Researcher: The target is a DUF4440 domain-containing protein from Bacteroidota.

Target sequence: MDKIKITRENVVEAENKLFSAQLVSDVDILNQLLHDDLVALAPTGQILTKEMDLYAHKAKTMIIEDASTEIDNIEIMGDTALSIVTMTAKGKMMGTPIEGKFRYLRVWKRFDDTLKVIGASFMQLLD

Starting minibinder sequence: MSKKLKQRIINIIGMAIKTTKAQLKVDLEKYAKKGDEEKIEEVKKFYGETLDIQEKLLDEVKEED

Here is the predicted structure of the unmutated complex.
Amino acid sequence: MDKIKITRENVVEAENKLFSAQLVSDVDILNQLLHDDLVALAPTGQILTKEMDLYAHKAKTMIIEDASTEIDNIEIMGDTALSIVTMTAKGKMMGTPIEGKFRYLRVWKRFDDTLKVIGASFMQLLD
Amino acid sequence: MSKKLKQRIINIIGMAIKTTKAQLKVDLEKYAKKGDEEKIEEVKKFYGETLDIQEKLLDEVKEED
């Protein structure tokens, strides 16, 4: 029985924790925030798993050097929430500089007293 | 692929398509107000390619048994 409903503050805290962990490649925190069955859709059509995301951080094949985020919207639907976030980021992928503006869509679900991402998509914004 | 996983993937692709279409509309309206025809065509191509990928993937996932 889930006694506590998701609040906007819960989602904001989770998003901030996720962002902070991504910035420093904190795999332990990422492992806590991502559901084992996570499905994420990249703009290339690639389906990304939790293991792929953790590996990219652990192996340093994806490095975020400078970034900022803004939470654009949060919709709460019982024990799930949808967050929409805009990230402006610079970094490296396999040593190649990358930068851009990205829109992330994440589905959070409550498991006992924690939130985990169960689904996500991201896309690059032209501007 | 399990029924639950398949449905989760379908839902996420659907949300991604919806979000991409919304951004396309916003950016088209922005550059239409400016009269910037070159940028309008760039916006159409950029998000159109994203939508083509997303919609093709959705069809492929729906056809998988």

Modeller: The structures and binding effects are all computed estimates, and none has been tested experimentally.

Researcher: In the binder's first helix, Ile13 only grazes the target's Leu41. Does I13M compromise binding relative to the starting design, our reference?

Modeller: Yes, it is predicted to compromise it severely. The variant finds no reliable placement on the target. Methionine is longer and more flexible than isoleucine and may fit this spot poorly, though that is only an inference.

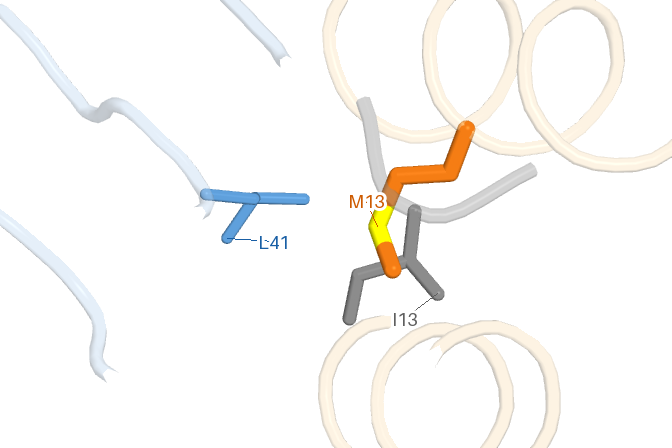
I13M beside the target's Leu41, with the old side chain gray, the new one orange and target residues blue. Dashes in these pictures mark polar contacts in a single prediction; the text counts only contacts that most of the models share.

Researcher: I'm thinking about A16N. The binder's Ala16 lightly touches the target's Leu41 and Ser121. Is it worth it?

Modeller: Probably not; binding is predicted to fall sharply, with no convincing bound arrangement. Alanine may let the helix lie close to the target's strands, where a larger, polar amide would be hard to bury.

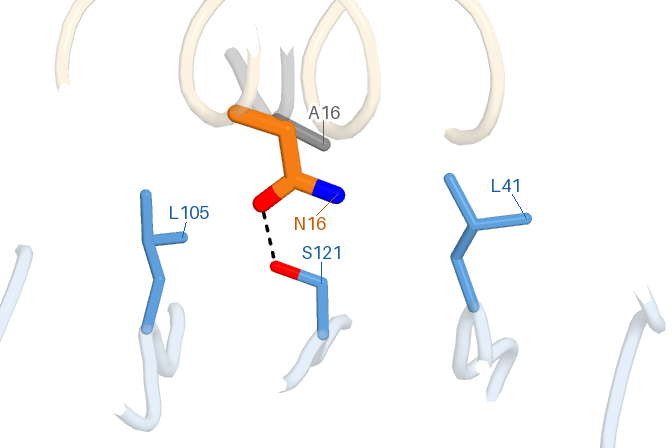
A16N with the target's Leu41, Leu105 and Ser121.

Researcher: The binder's Thr19 rests against the target's Arg103, and Ile53, in the second helix, against the target's Thr44. Characterise the binding outcome of T19Y+I53E.

Modeller: Greatly impaired binding is predicted, and the complex is too uncertain to assign contacts. Tyrosine could crowd Arg103, or glutamate could spoil a nonpolar contact, but this variant cannot separate the two.

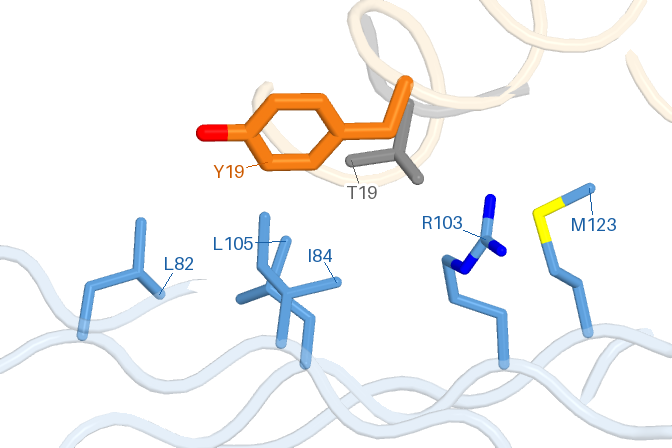
T19Y, with the variant laid onto the earlier design's pose, near the target's Ile84, Arg103, Leu105 and Met123.

Researcher: Leu57, in the binder's second helix, lies against the target's Gly45. Characterise the effect of L57I on binding.

Modeller: Neutral: predicted binding is about the same, so the reference stays. Ile57 just brushes the target's Leu41 and Gly45, while the target's Val39 gains contact with the binder's Arg8 and loses it with Ile12. Either hydrophobic isomer seems acceptable here.

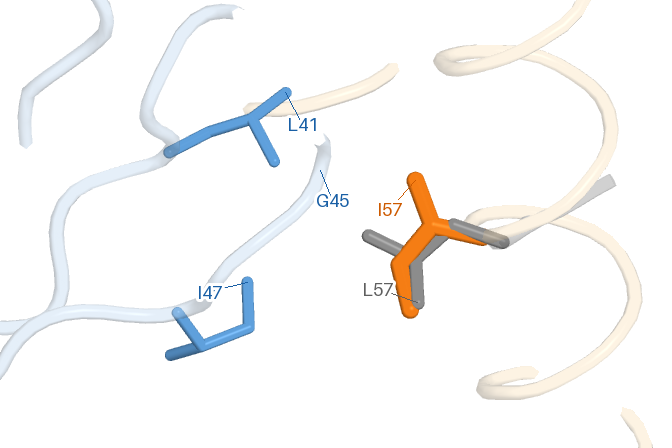
L57I with the target's Leu41, Gly45 and Ile47.

Researcher: The binder's Phe46, in the second helix, covers the target's Gln124, Leu125 and Leu126, and Thr19 still meets Arg103. Does T19N+F46H weaken binding?

Modeller: No, it is predicted to strengthen it, and this variant becomes the reference. His46 keeps contact with Gln124 and Leu126 and hydrogen-bonds to the Gln124 backbone. Asn19 sits loosely among the target's Ile84, Arg103, Leu105 and Met123, and the binder's Tyr47 loses its Met123 contact. A ring that can also hydrogen-bond plausibly suits that stretch of backbone, but the credit belongs to the pair.

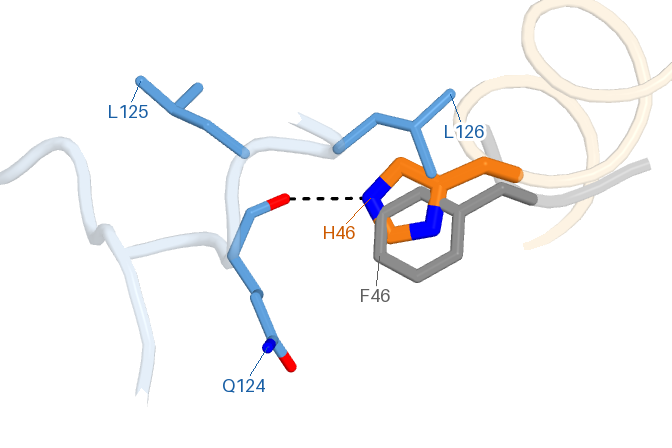
F46H with the target's Gln124, Leu125 and Leu126.

Researcher: Near the start of the binder's first helix, Leu5 makes only glancing contact with the target's Val39. Would you expect L5R to loosen the binder's hold?

Modeller: No, I expect it to tighten it, so L5R is carried forward. Arg5 settles against Val39, and the binder's Arg8 and Met15 gain contact with the target's Ile118 and Leu82, respectively. Arginine's long side chain can probably cover the valine while keeping its charge in water.

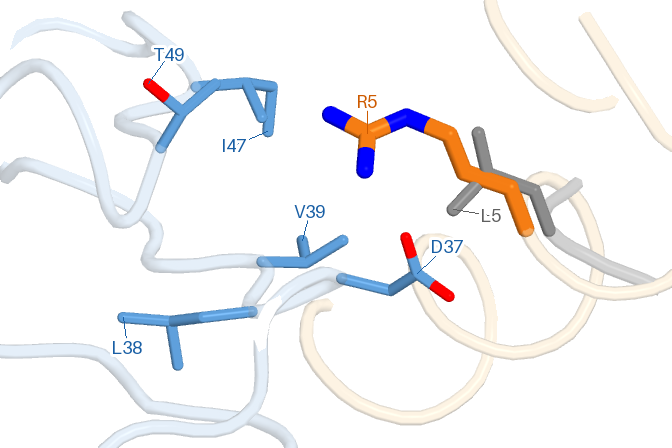
L5R with the target's Asp37, Leu38 and Val39.

Researcher: Glu42, in the binder's second helix, leans on the target's Leu126. Does E42W compromise binding relative to the reference?

Modeller: Yes, heavily, according to the prediction, which yields no dependable complex. Tryptophan might seem a natural partner for leucine, but its rigid bulk may not fit where a flexible glutamate does.

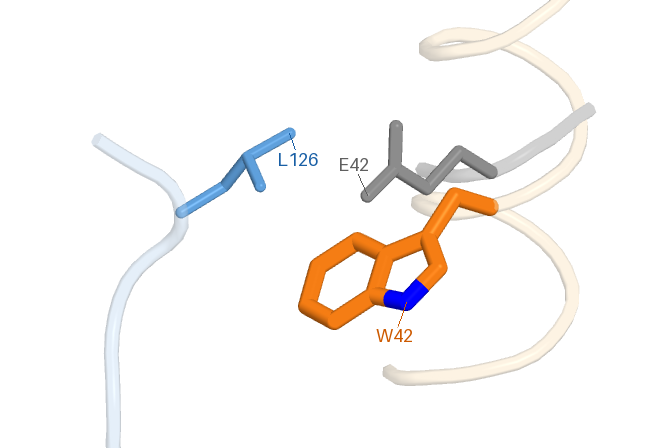
E42W beside the target's Leu126.

Researcher: The binder's Met15 contacts the target's Leu82 and Val107, and His46 has its hydrogen bond and contacts at Gln124 and Leu126. Is M15W+H46V worth it?

Modeller: Probably not; predicted binding drops steeply. Trp15 adds the target's Leu105, but Val46 retains only Leu126 and loses the hydrogen bond. The binder's Arg5 and Arg8 also slip off Val39 and Ile118. The large ring may displace the first helix, or the missing histidine may matter more.

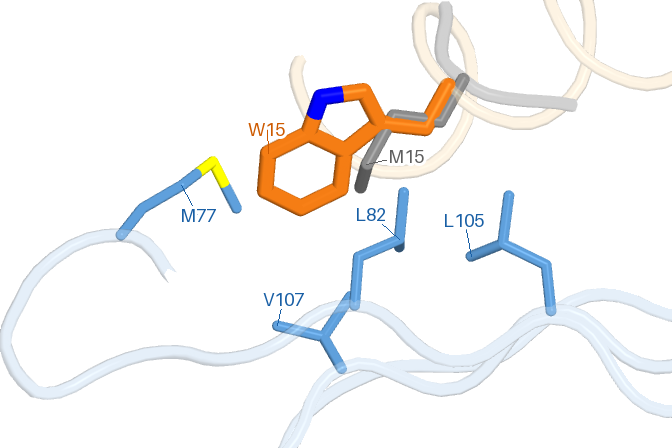
M15W with the target's Leu82, Leu105 and Val107.

Researcher: The binder's Arg5 lies across the target's Val39. Characterise the binding outcome of R5K.

Modeller: Impaired binding is predicted. Lys5 makes no lasting contact with the target, so positive charge alone appears insufficient. Arginine's extra reach and flat guanidinium group may supply a fit that neither lysine nor leucine offers.

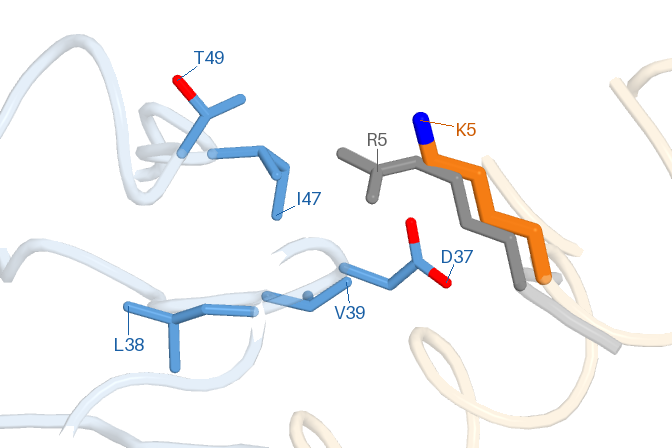
R5K with the target's Asp37, Leu38 and Val39.

Researcher: Back at the binder's Ile13, with its faint contact to the target's Leu41, characterise the effect of I13W.

Modeller: Unfavourable: predicted binding suffers badly. Trp13 does press against the target's Leu41 and Ile47, so the contacts don't explain the loss. Taken with the methionine result, it suggests that this position prefers a compact side chain.

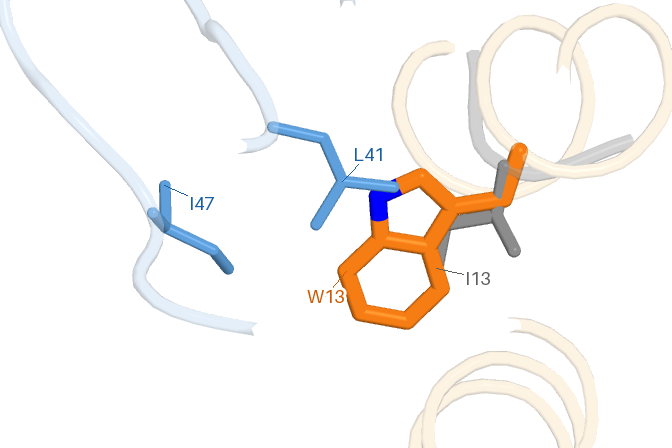
I13W with the target's Leu41 and Ile47.

Researcher: The binder's Met15 touches the target's Leu82 and Val107, while Asp27, further along the first helix, has no steady partner. Does M15F+D27A weaken binding?

Modeller: Yes, in the prediction it does. Phe15 adds Leu105, and Ala27 makes no stable contact. The binder's Arg5 loses the target's Val39, and its Val43 loses Leu126. As with tryptophan, a ring at 15 may shift the helix, although neither aromatic mutation appears alone.

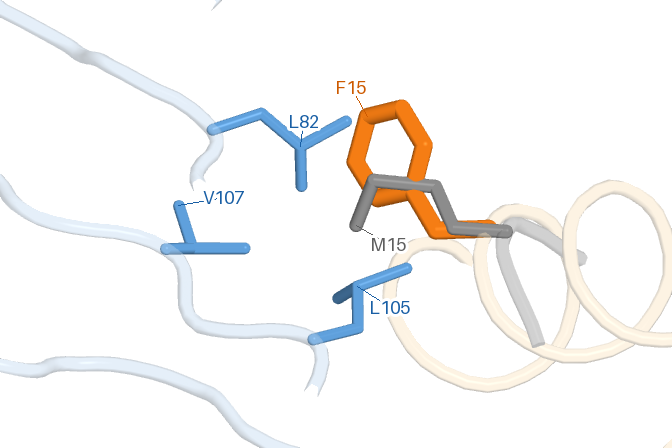
M15F with the target's Leu82, Leu105 and Val107.

Researcher: The binder's Ala16 now skims the target's Leu41, Leu105 and Ser121. Would you expect A16M to loosen the hold?

Modeller: Yes, I expect it to loosen greatly, and no trustworthy binding position emerges. Since polar asparagine and nonpolar methionine both fare so poorly, size is the likely problem. Alanine's light contacts may reflect a tight space.

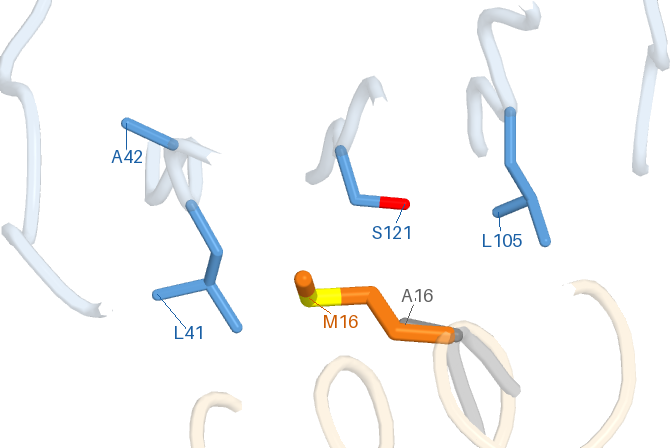
A16M with the target's Leu41, Ala42, Leu105 and Ser121.

Researcher: Ile12, in the binder's first helix, sits over the target's Gly119. Does I12W compromise binding?

Modeller: Yes, a large loss is predicted, with no well-defined complex. Glycine has no side chain and probably leaves a shallow hollow that isoleucine can fill but tryptophan overflows.

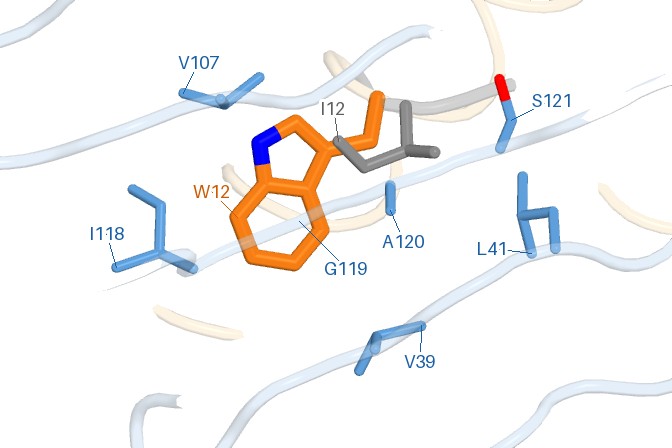
I12W with the target's Val39, Ile118, Gly119 and Ser121.

Researcher: I'm thinking about H46E+I53T. The binder's His46 engages the target's Gln124 and Leu126, and Ile53 is just within reach of its Pro43, Thr44 and Gly45. Worth it?

Modeller: Probably not; binding is predicted to fall a long way, and the binder's placement becomes uncertain. Glutamate lacks the ring and cannot ordinarily donate a hydrogen bond, while threonine offers less nonpolar surface. Either change could be responsible.

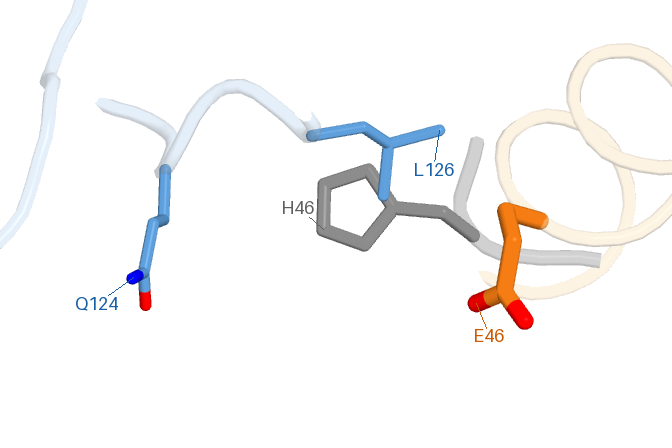
H46E with the target's Gln124 and Leu126.

Researcher: Thr50, in the binder's second helix, hardly reaches the target's Met123. Characterise the binding outcome of T50Q.

Modeller: Improved binding is predicted, making this the new reference. Gln50 rests against the target's Pro43 and hydrogen-bonds to its backbone. The longer side chain apparently spans a gap to that loop that threonine cannot, and glutamine also tends to suit helices better.

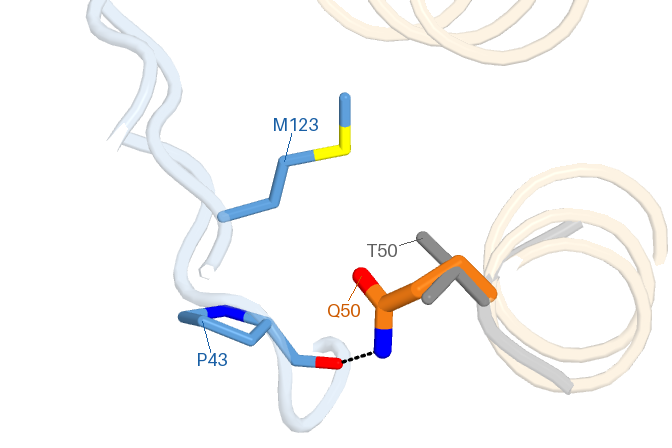
T50Q with the target's Pro43 and Met123.

Researcher: With the binder's Met15 still against the target's Leu82 and Val107, characterise the effect of M15L.

Modeller: Neutral: predicted binding is essentially unaltered, and methionine stays. Leu15 contacts Leu82 and trades Val107 for Leu105. The binder's Gln23 gains the target's Met123, while Asn19 loses the contact and hydrogen bond it makes with Arg103 in the current reference. This hydrophobic patch seems to accept either medium-sized side chain.

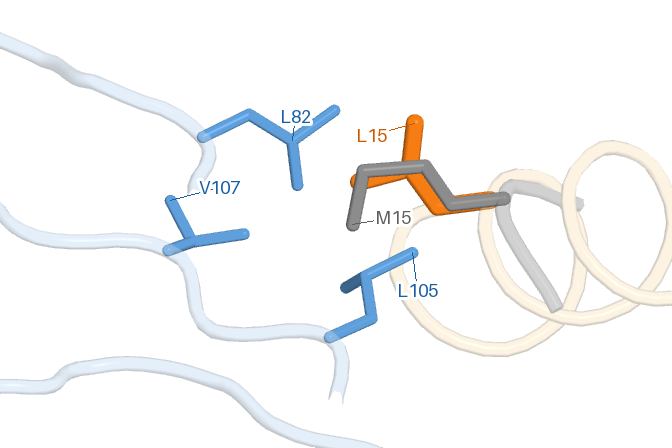
M15L with the target's Leu82, Leu105 and Val107.

Researcher: Lys39, in the binder's second helix, has only a marginal contact with the target's Asp127. Does K39R weaken binding?

Modeller: No, predicted binding looks unaffected, and the reference is kept. Arg39 forms a salt bridge with Asp127, but the binder's Glu42 loses Leu126. These changes may cancel, or a salt bridge at the target's chain end may simply add little.

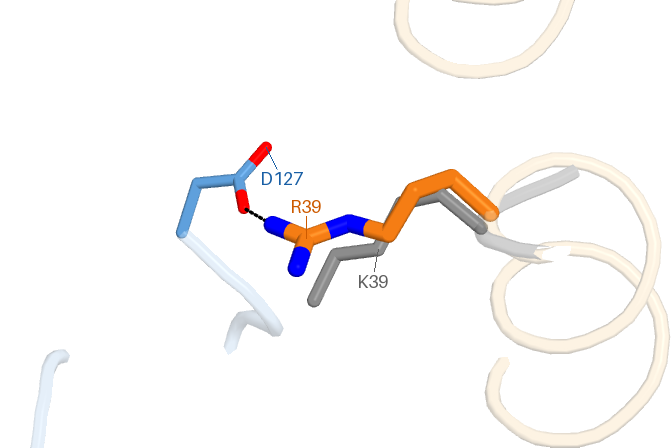
K39R beside the target's Asp127.

Researcher: Arg8, in the binder's first helix, hydrogen-bonds to the backbone of the target's Asp37 and lies against Val39 and Ile118. Would you expect R8E to loosen the hold?

Modeller: Yes, the modelled hold loosens drastically. Glu8 has no persistent target contact, and the binder's Arg5 takes over the Asp37 hydrogen bond. Further along, Met15 trades Leu82 for Leu105, Gln23 gains Met123, and Asn19 loses its hydrogen bond to Arg103. Glutamate is shorter, lacks arginine's donors and is probably repelled by Asp37.

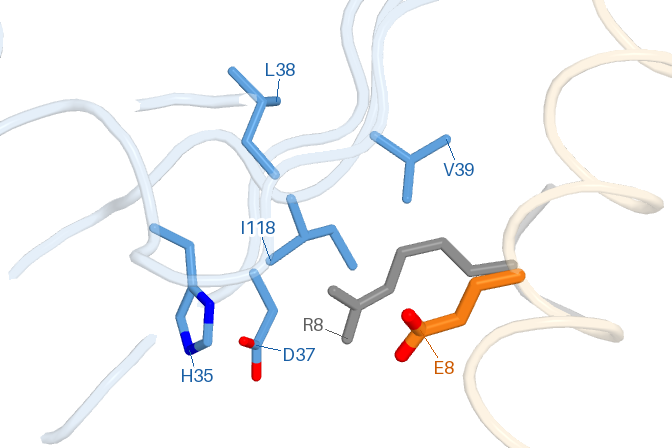
R8E with the target's Asp37, Val39 and Ile118.

Researcher: Which design comes out best overall?

Modeller: The one carrying L5R+T19N+F46H+T50Q. It is predicted to bind far better than the starting design, with a confidently modelled interface.

Final sequence: MSKKRKQRIINIIGMAIKNTKAQLKVDLEKYAKKGDEEKIEEVKKHYGEQLDIQEKLLDEVKEED

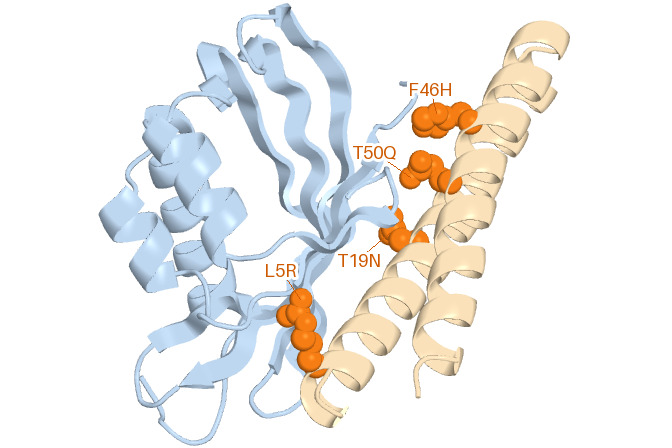
The whole final complex, with the target pale blue, the binder pale orange and side chains that differ from the start as orange spheres.

Researcher: What does this target want from a binder?

Modeller: Along the first helix, the predictions favour arginine at 5 and 8, covering the target's Val39, with Arg8 also reaching Ile118 and the Asp37 backbone. They favour compact hydrophobic residues at 12 and 13, methionine or leucine at 15 against Leu82, and alanine at 16. Beyond these, the binder's Asn19 and Gln23 hydrogen-bond to Arg103, and Lys30 and Tyr31 engage Asp127.

On the second helix, the binder's Glu42, Val43, His46 and Tyr47 gather around the target's Leu126. The predictions favour side chains that combine close contact with a hydrogen bond to the target's backbone: glutamine at 50, and histidine at 46, whose gain is shared with Asn19. Leucine or isoleucine serves at 57.

They disfavour added bulk at 12, 13, 16 and 42, lysine at 5 and negative charge at 8. Aromatic rings at 15 or 19, valine or glutamate at 46, and polar residues at 53 are also suspect, though that evidence comes only from paired mutations.